Designing a minibinder for an SRPBCC family protein from Bacteroidota

Target sequence: MKRLIAIALFLITPNLIFSQESLKIVWLEKYEWKILSNQENSETHLIELIPGKDNAENWTLLGQMMSIKRAINVPMDKAKDLMFEQTKESAPKAELTIIEKKEGVEYPWILFKIESPKYKTTKQAESQLWYIRQGKTSLFVNFIAVKEKNLKDDFVEEWSKVFKESEIVELSENEEGENKN

Starting minibinder sequence: MSSSMEIDFHNAERLEAESSSSSSSSSGRFKNKFSDELSEKLEEALRGFDDDGFNEEALREIFKLIYSFRRR

Predicted structure:
């Protein structure tokens, strides 16, 4: 009796505990990225990156990685529309362009740009390429931003490749960090 | 291969430590926490997903909170 209960509890318990998803992105080395901000609570983790020679007050390029645990089954078009809704409140002339999306797969994703000629508060242009991806337990929300009215085509091509080559990893698969490196 | 910067949510802390060679206290400041008020609002919005389903209004609130927090 105790042996059977222990075996059943062991099998169930590990399945509930082991899955903590992360997203691995290969950020372009030429910028010598540094962490600008690394904020978290029990459900949400926000990381901001800038080139090594930049600072918080005057960055030329800004990257974001964000994970939101418990945000599950999010349709990719909804995530895109909600992010654009927020942008328009701050930048009414913002324009959205879908680059590519993939739904009906294990880890759905959407790649889109938001180009804003002017934010209300800063009076400055800012444009971003966004990559949102739905894991099994977390939503990942990422972007790369420049202080320009539009993204150049080669910038979009380069960063789209970076984001599309990203990988969702789990703690049990995170043995990669030790075993595969 | 000159050097992909593979960054995920687990190795960001190590990356900060390695680049700051003398264990700069500034890295501790950046990874601390959302304010208590923001964390409470995020947690409240995330309750919309406690029913194991997509909740558009919950996600809208989360995006609103995060968007206003991090714009720089």
């Amino acid at each position: 009796m105790k042996r059977l209960i222990a075996i059943a509890l062991f099998l169930i318990t590990p399945n509930l505990i082991f899955s903590q998803e992360s997203l691995k992105i290969v950020w372009l080395e030429k910028y010598e990225w540094k962490i600008l901000s690394n904020q978290e609570n029990s459900e949400t983790h926000l990381i901001e990156l800038i080139p090594g020679k930049d600072n918080a007050e005057n960055w030329t390029l800004l990257g974001q990685m964000m994970s939101i645990k418990r945000a599950i089954n999010v349709p990719m078009d909804k995530a895109k529309d909600l992010m654009f809704e927020q942008t328009k409140e701050s930048a009414p002339k913002a324009e959205l362009t879908i680059i590519e999306k993939k739904e009906g797969v294990e880890y759905p994703w959407i790649l889109f740009k938001i180009e804003s000629p002017k934010y209300k508060t800063t009076k400055q242009a800012e444009s971003q390429l966004w990559y949102i991806r739905q894991g099994k337990t977390s939503l990942f929300v990422n972007f790369i931003a420049v202080k320009e009215k539009n993204l150049k085509d080669d910038f979009v091509e380069e960063w789209s490749k970076v984001f599309k080559e990203s990988e969702i990893v789990e703690l049990s698969e995170n043995e990669e960090g030790e075993n595969k490196n | 291969m000159s050097s992909s910067m593979e960054i995920d949510f687990h190795n960001a802390e190590r990356l900060e430590a390695e680049s700051s060679s003398s264990s700069s206290s500034s890295s501790g400041r950046f990874k601390n926490k959302f304010s208590d008020e923001l964390s409470e609002k995020l947690e409240e919005a995330l309750r919309g997903f406690d029913d194991d389903g997509f909740n558009e209004e919950a996600l809208r609130e989360i995006f609103k909170l995060i968007y206003s927090f991090r714009r720089r």

The site spans the target's strands, including Ile47, Met65 and Ile68, and a helix bearing Leu82, Met83 and Gln86. Every structure and binding effect here is inferred by computation, and none has been observed. Each design is compared with the baseline, the best so far. Mutated positions belong to the binder, and residues with three-letter names belong to the target unless marked otherwise.

Q: Methionine 5 rests on Trp33, isoleucine 7 on Trp27, Leu49 and Met65, and phenylalanine 30 on Leu36 and Ser37. Tyrosine 67 hydrogen bonds to Thr87 and Tyr119. Imagine methionine 5 to leucine, isoleucine 7 to leucine, phenylalanine 30 to lysine and tyrosine 67 to aspartate. How does affinity compare?

A: Predicted affinity is comparable, so the baseline stays. The leucines preserve the hydrophobic contacts, the lysine only grazes Gln39, and the aspartate bonds to Gln86. Both aromatic rings appear dispensable.

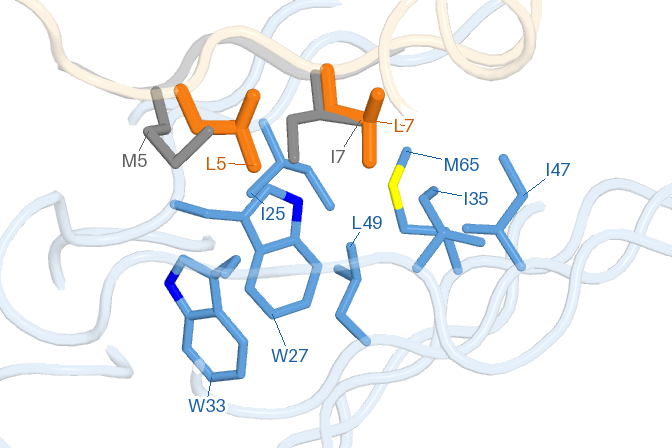
Isoleucine 7 to leucine and methionine 5 to leucine near Trp27 and Trp33, with old side chains gray, new ones orange and target residues blue. Only one of the repeated predictions is pictured each time, with dashes for its possible hydrogen bonds; the text counts only contacts that most of the models share.

Q: Could methionine 5 to alanine, phenylalanine 9 to valine, aspartate 52 to glutamate and arginine 60 to lysine boost binding? Position 9 nestles among His45, Ile47, Met65 and Phe140, 52 has no steady partner, and 60 pairs with Glu85.

A: No, predicted binding stays level. Lysine keeps the salt bridge, but alanine makes little contact and valine retains only His45. The contacts do not explain why this costs so little.

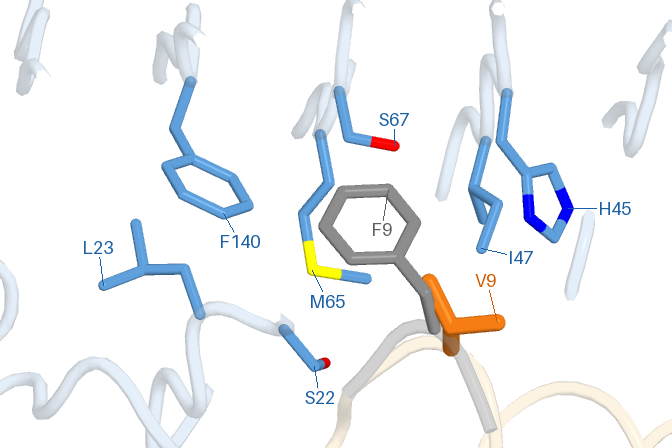
Phenylalanine 9 to valine near His45, Ile47 and Met65.

Q: Can I order phenylalanine 30 to valine and aspartate 50 to arginine without losing binding? The aspartate forms a salt bridge with Arg70.

A: Yes, binding is expected to hold. Valine loses touch with the target, and arginine puts a like charge beside Arg70, so neither original contact seems essential.

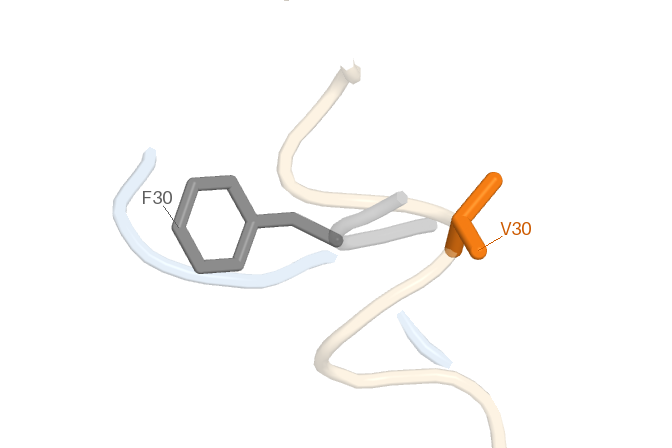
Phenylalanine 30 to valine, with the old binder laid onto the new pose and no target residue close enough to draw.

Q: Isoleucine 62, in the binder's third helix, leans on Ile68. How does a version with isoleucine 62 to leucine and tyrosine 67 to glutamate compare?

A: Computed affinity is roughly unchanged. Leucine, similarly sized and hydrophobic, still meets Ile68. Glutamate lies against Met83 and Gln86 without the tyrosine's hydrogen bonds, which again look optional.

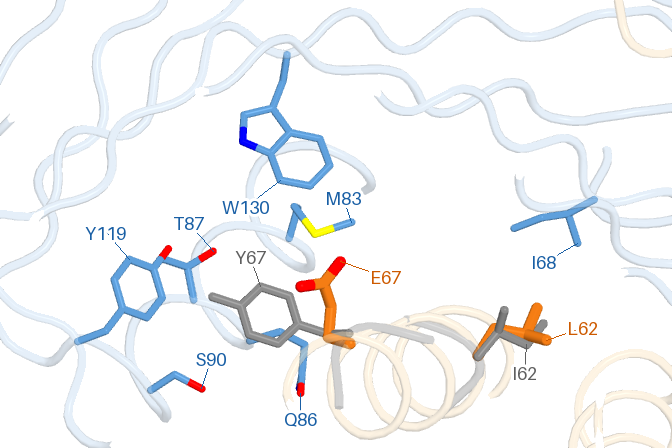
Tyrosine 67 to glutamate and isoleucine 62 to leucine near Ile68, Met83 and Gln86.

Q: Could serine 4 to methionine, phenylalanine 30 to serine, phenylalanine 49 to threonine and arginine 72 to phenylalanine strengthen binding? In the binder's loops, 4 grazes Val26, 49 covers Arg70, Ala71 and Val74, and 72 pairs with Glu48.

A: No, predicted binding falls. Methionine settles against Val26 and serine makes no steady contact. Threonine gives up most of the ring's coverage, and the Glu48 salt bridge disappears. Either loss could be responsible.

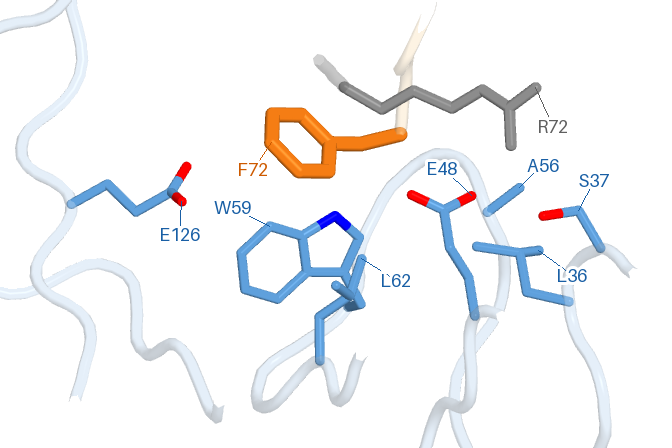
Arginine 72 to phenylalanine near Glu48 and Glu126.

Q: Is it safe to order phenylalanine 49 to tryptophan, phenylalanine 54 to tyrosine, glutamate 56 to tryptophan and arginine 72 to leucine? Position 54 lies along Asn73, Val74, Pro75 and Lys78, and 56 pairs with Lys78.

A: No, binding is expected to drop. Tryptophan 49 keeps its neighbors and bonds to the Ile72 backbone, but tyrosine 54 loses steady contact and the Lys78 and Glu48 salt bridges go. The losses plausibly outweigh the new bond.

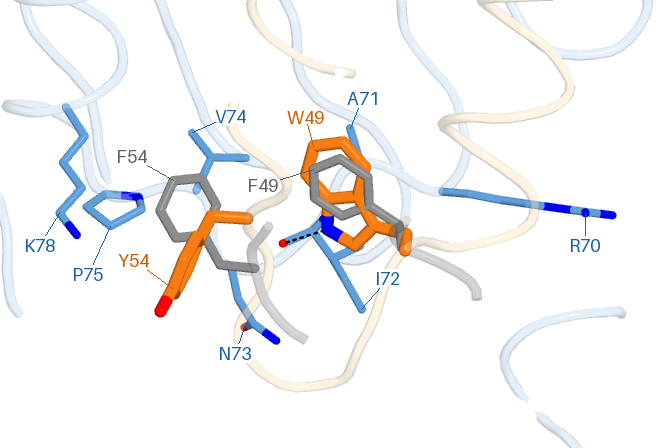
Phenylalanine 49 to tryptophan and phenylalanine 54 to tyrosine near Ile72, Val74 and Lys78.

Q: Glutamate 16 touches Ile35, and lysine 31 skims Asn38 and Gln39. What happens to affinity with methionine 5 to leucine, isoleucine 7 to leucine, glutamate 16 to isoleucine and lysine 31 to asparagine?

A: Predicted affinity is similar. Leucine 7 also reaches Ile35, and isoleucine 16 adds Asn38. These conservative or peripheral changes keep the backbone pairing with Ile25 and Trp27.

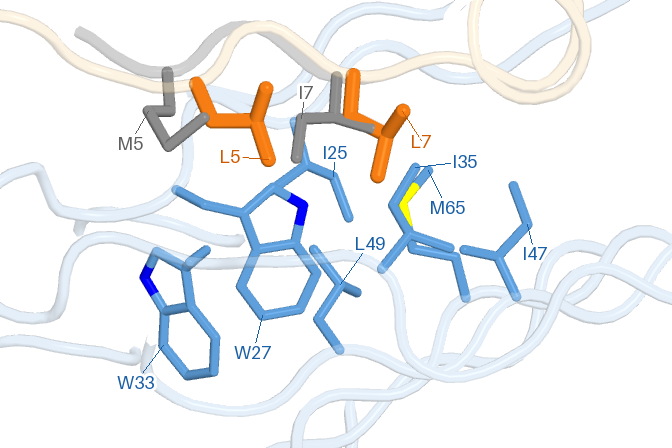
Isoleucine 7 to leucine and methionine 5 to leucine near Ile25, Trp27 and Ile35.

Q: Could leucine 46 to methionine, glutamate 56 to tyrosine, leucine 59 to isoleucine and isoleucine 62 to tyrosine improve binding? Position 46 meets Glu43 and Ile68, while 59 sits against Val74, Leu82 and Leu139.

A: No, modelled binding weakens. Methionine leaves Ile68, isoleucine 59 retains only Leu82, and the Lys78 salt bridge is lost. Tyrosine 62 bonds to Thr44, but probably cannot offset the poorer hydrophobic fit.

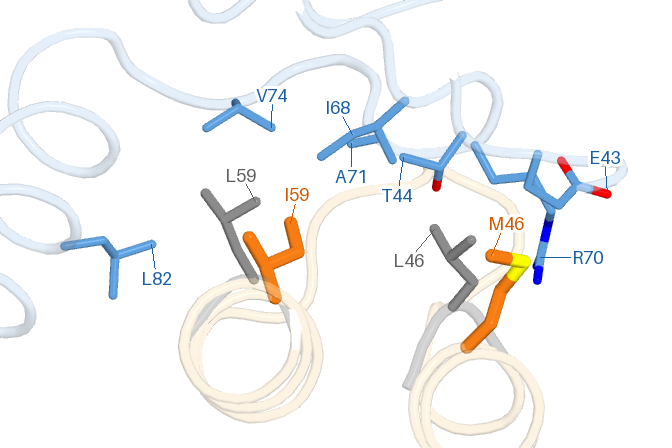
Leucine 46 to methionine and leucine 59 to isoleucine near Ile68, Val74 and Leu82.

Q: Can I order phenylalanine 9 to tyrosine, phenylalanine 30 to histidine, leucine 46 to tyrosine and tyrosine 67 to glutamine and keep binding? The original residues touch Met65, Leu36, Ile68 and Thr87, respectively.

A: No, predicted binding declines. Tyrosine 9 adds bonds to the backbone of Met66 and Ser67, but tyrosine 46 loses Ile68. Since 30 and 67 tolerate other changes, 46 is a reasonable suspect, though it is not isolated.

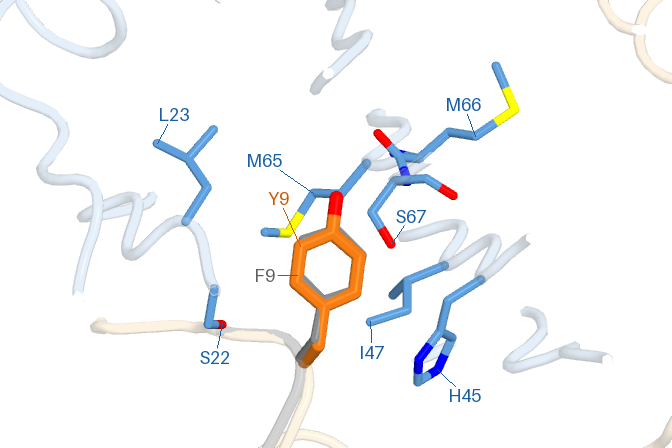
Phenylalanine 9 to tyrosine near Met65, Met66 and Ser67.

Q: Alanine 12 touches Ile47, and glutamate 56 pairs with Lys78. How would alanine 12 to serine with glutamate 56 to lysine compare?

A: Computed affinity is about the same. Serine bonds to Asn38, and lysine retains only Leu82. Losing the Lys78 salt bridge therefore seems insufficient to explain the earlier declines.

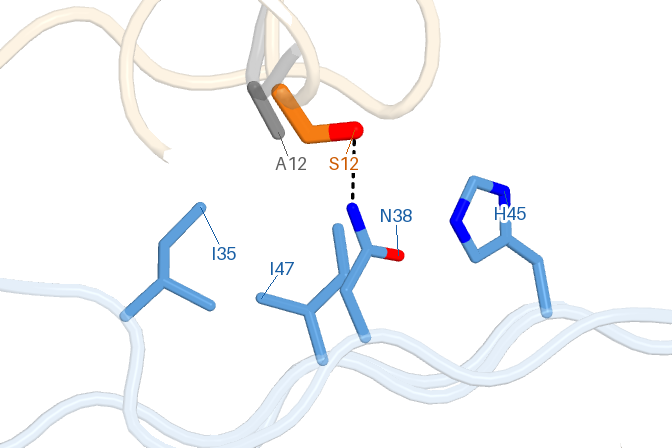
Alanine 12 to serine near Asn38 and Ile47.

Q: Could serine 4 to proline, histidine 10 to glutamate, serine 19 to glutamine and serine 35 to proline boost binding? Positions 4 and 10 brush the target, the latter near Ser22 and Leu171, while 19 and 35 have no steady partners.

A: Yes, predicted binding improves, and all these mutations enter the baseline. Glutamine reaches Lys34 and bonds to the Ile35 backbone, while glutamate only skims Leu171. The prolines may stiffen their loops, but no mutation can be credited individually.

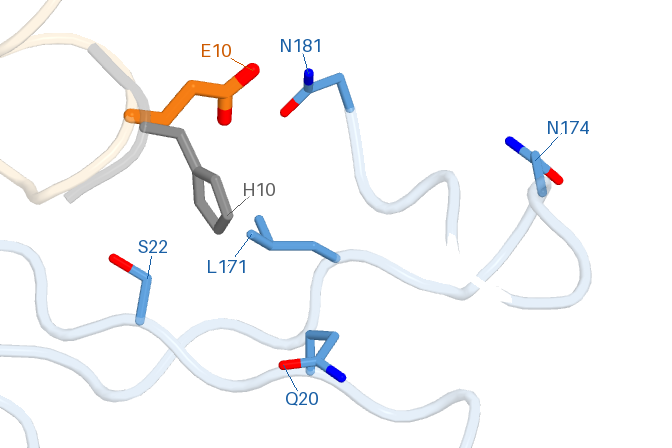
Histidine 10 to glutamate near Gln20, Ser22 and Leu171.

Q: Can I safely order phenylalanine 9 to isoleucine, glutamate 43 to tyrosine, leucine 59 to tyrosine and arginine 70 to glutamine? Position 43 now bonds to Ser42, and 70 bonds to Gln64 beside Leu46 and Phe143.

A: No, binding is expected to drop sharply. Isoleucine keeps most of its pocket, but tyrosine 43 loses the Ser42 bond and glutamine loses Phe143. Tyrosine 59 leaves Leu82 and Leu139, and neighboring binder contacts vanish, suggesting that its bulk disrupts the fit.

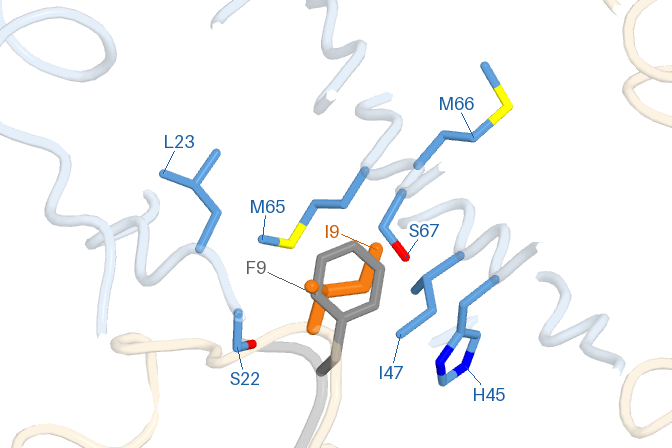
Phenylalanine 9 to isoleucine near His45, Ile47 and Met65.

Q: Glutamate 13 lies near Glu40, lysine 31 now touches Glu40, and phenylalanine 63 sits among Ala79, Leu82, Met83, Leu139 and Val141. Imagine glutamate 13 to phenylalanine, lysine 31 to glutamate, isoleucine 62 to arginine and phenylalanine 63 to tyrosine. How does affinity compare?

A: Predicted affinity is much lower. Phenylalanine 13 gains Asn38 and His45, but glutamate 31 detaches and the binder loop's backbone bonds to Glu40 break. Arginine 62 and tyrosine 63 find backbone partners, yet bring charge and a hydroxyl into hydrophobic surroundings, probably at a cost.

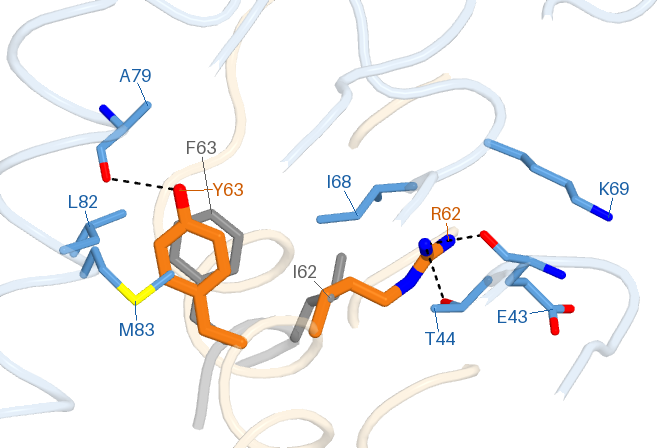
Phenylalanine 63 to tyrosine and isoleucine 62 to arginine near Ile68, Ala79 and Met83.

Q: Could methionine 5 to valine, isoleucine 7 to tyrosine, phenylalanine 34 to tyrosine and arginine 70 to tyrosine strengthen binding? Position 34 lies along Gln39, Thr44 and Leu46, with its backbone bonded to Glu40.

A: No, modelled binding falls. Tyrosines 34 and 70 bond to Thr44 and Gln39, respectively, but 7 loses Met65, 70 loses Gln64 and Phe143, and the backbone bonds at 5 and 34 go. The larger rings may fit poorly.

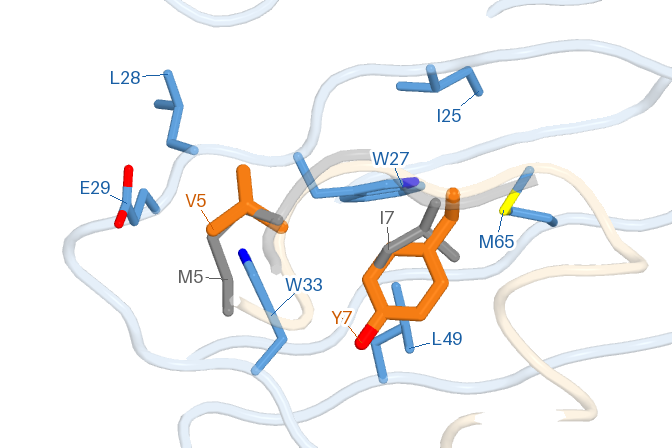
Isoleucine 7 to tyrosine and methionine 5 to valine near Trp27, Leu49 and Met65.

Q: Can I order glutamine 19 to valine and lysine 64 to glutamate without losing binding? They touch Lys34 and Gln86, respectively.

A: Yes, predicted binding holds steady. Glutamate still meets Gln86, while valine loses the Ile35 backbone bond. That bond alone is thus unlikely to explain the earlier gain.

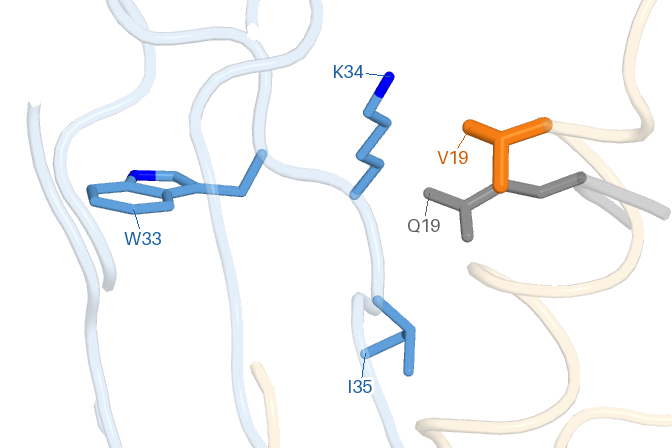
Glutamine 19 to valine near Lys34 and Ile35.

Q: Glutamate 16 now bonds to Asn38, and arginine 47 grazes Arg70. How would glutamate 16 to isoleucine, glutamate 43 to aspartate, arginine 47 to glutamine and tyrosine 67 to phenylalanine affect affinity?

A: Computed affinity is comparable. Isoleucine lies against Ile35 and Asn38, aspartate bonds to Asn41 instead of Ser42, and phenylalanine meets Gln86, Thr87 and Ser90. These positions seem to accept alternative contacts.

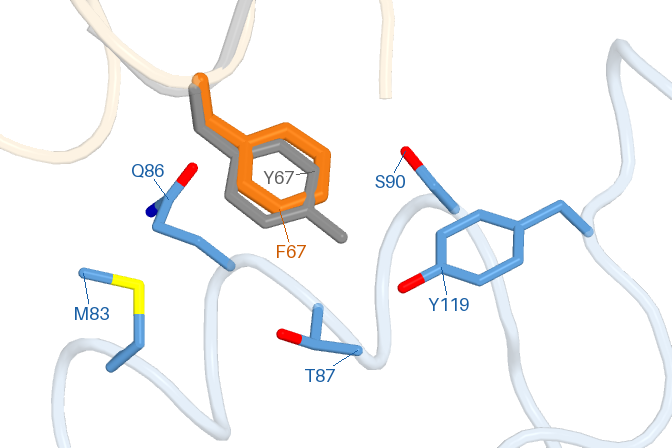
Tyrosine 67 to phenylalanine near Gln86, Thr87 and Ser90.

Q: Could aspartate 8 to threonine and glutamate 13 to aspartate boost binding? Position 8 rests on Lys24, and 13 sits near the like charge of Glu40.

A: Yes, predicted binding rises, and both mutations are kept. Aspartate 13 bonds to Asn38, though still near Glu40. Threonine makes only light contact, while binder Glu10 gains a Ser22 hydrogen bond and a Lys24 salt bridge. This rearrangement may outweigh the lost backbone pairing with Ile25 and Trp27.

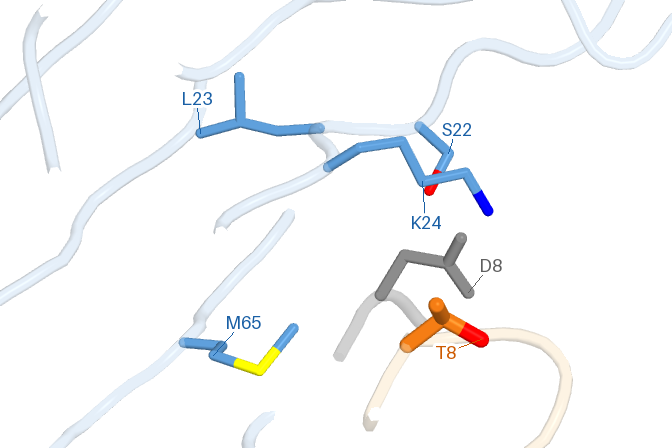
Aspartate 8 to threonine near Ser22, Lys24 and Met65.

This design is the best overall, with a confidently modelled interface and far better predicted binding than the start. It carries binder Pro4, Thr8, Glu10, Asp13, Gln19 and Pro35.

Final sequence: MSSPMEITFENADRLEAEQSSSSSSSSGRFKNKFPDELSEKLEEALRGFDDDGFNEEALREIFKLIYSFRRR

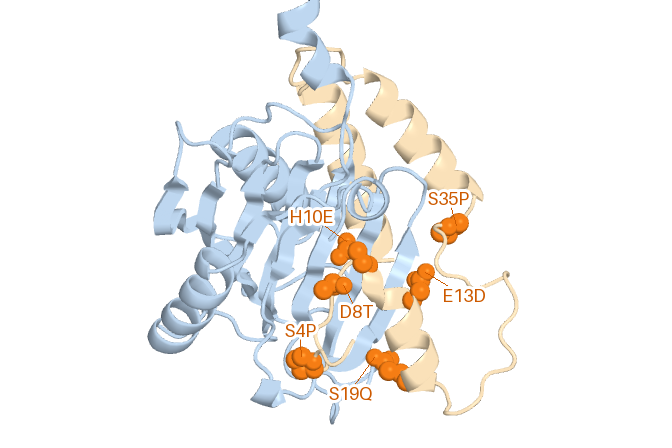
The whole final complex, with the target pale blue, the binder pale orange and side chains that differ from the start as orange spheres.

The predictions favor keeping the binder's hydrophobic face: phenylalanines at 34, 49, 54 and 63, leucines at 46 and 59, and isoleucine or leucine at 7 and 62. Arginines at 70 and 72 also seem worth keeping, although grouped mutations leave individual contributions uncertain. Phenylalanine 9 fills a broad pocket, yet valine is tolerated, and positions 30 and 67 are permissive.

Predicted gains come with polar side chains in and beside the first helix, notably glutamate 10 facing Lys24 and aspartate 13 facing Asn38, and with loop prolines. The predictions argue against bulky or charged replacements on the hydrophobic face, even when they add a hydrogen bond.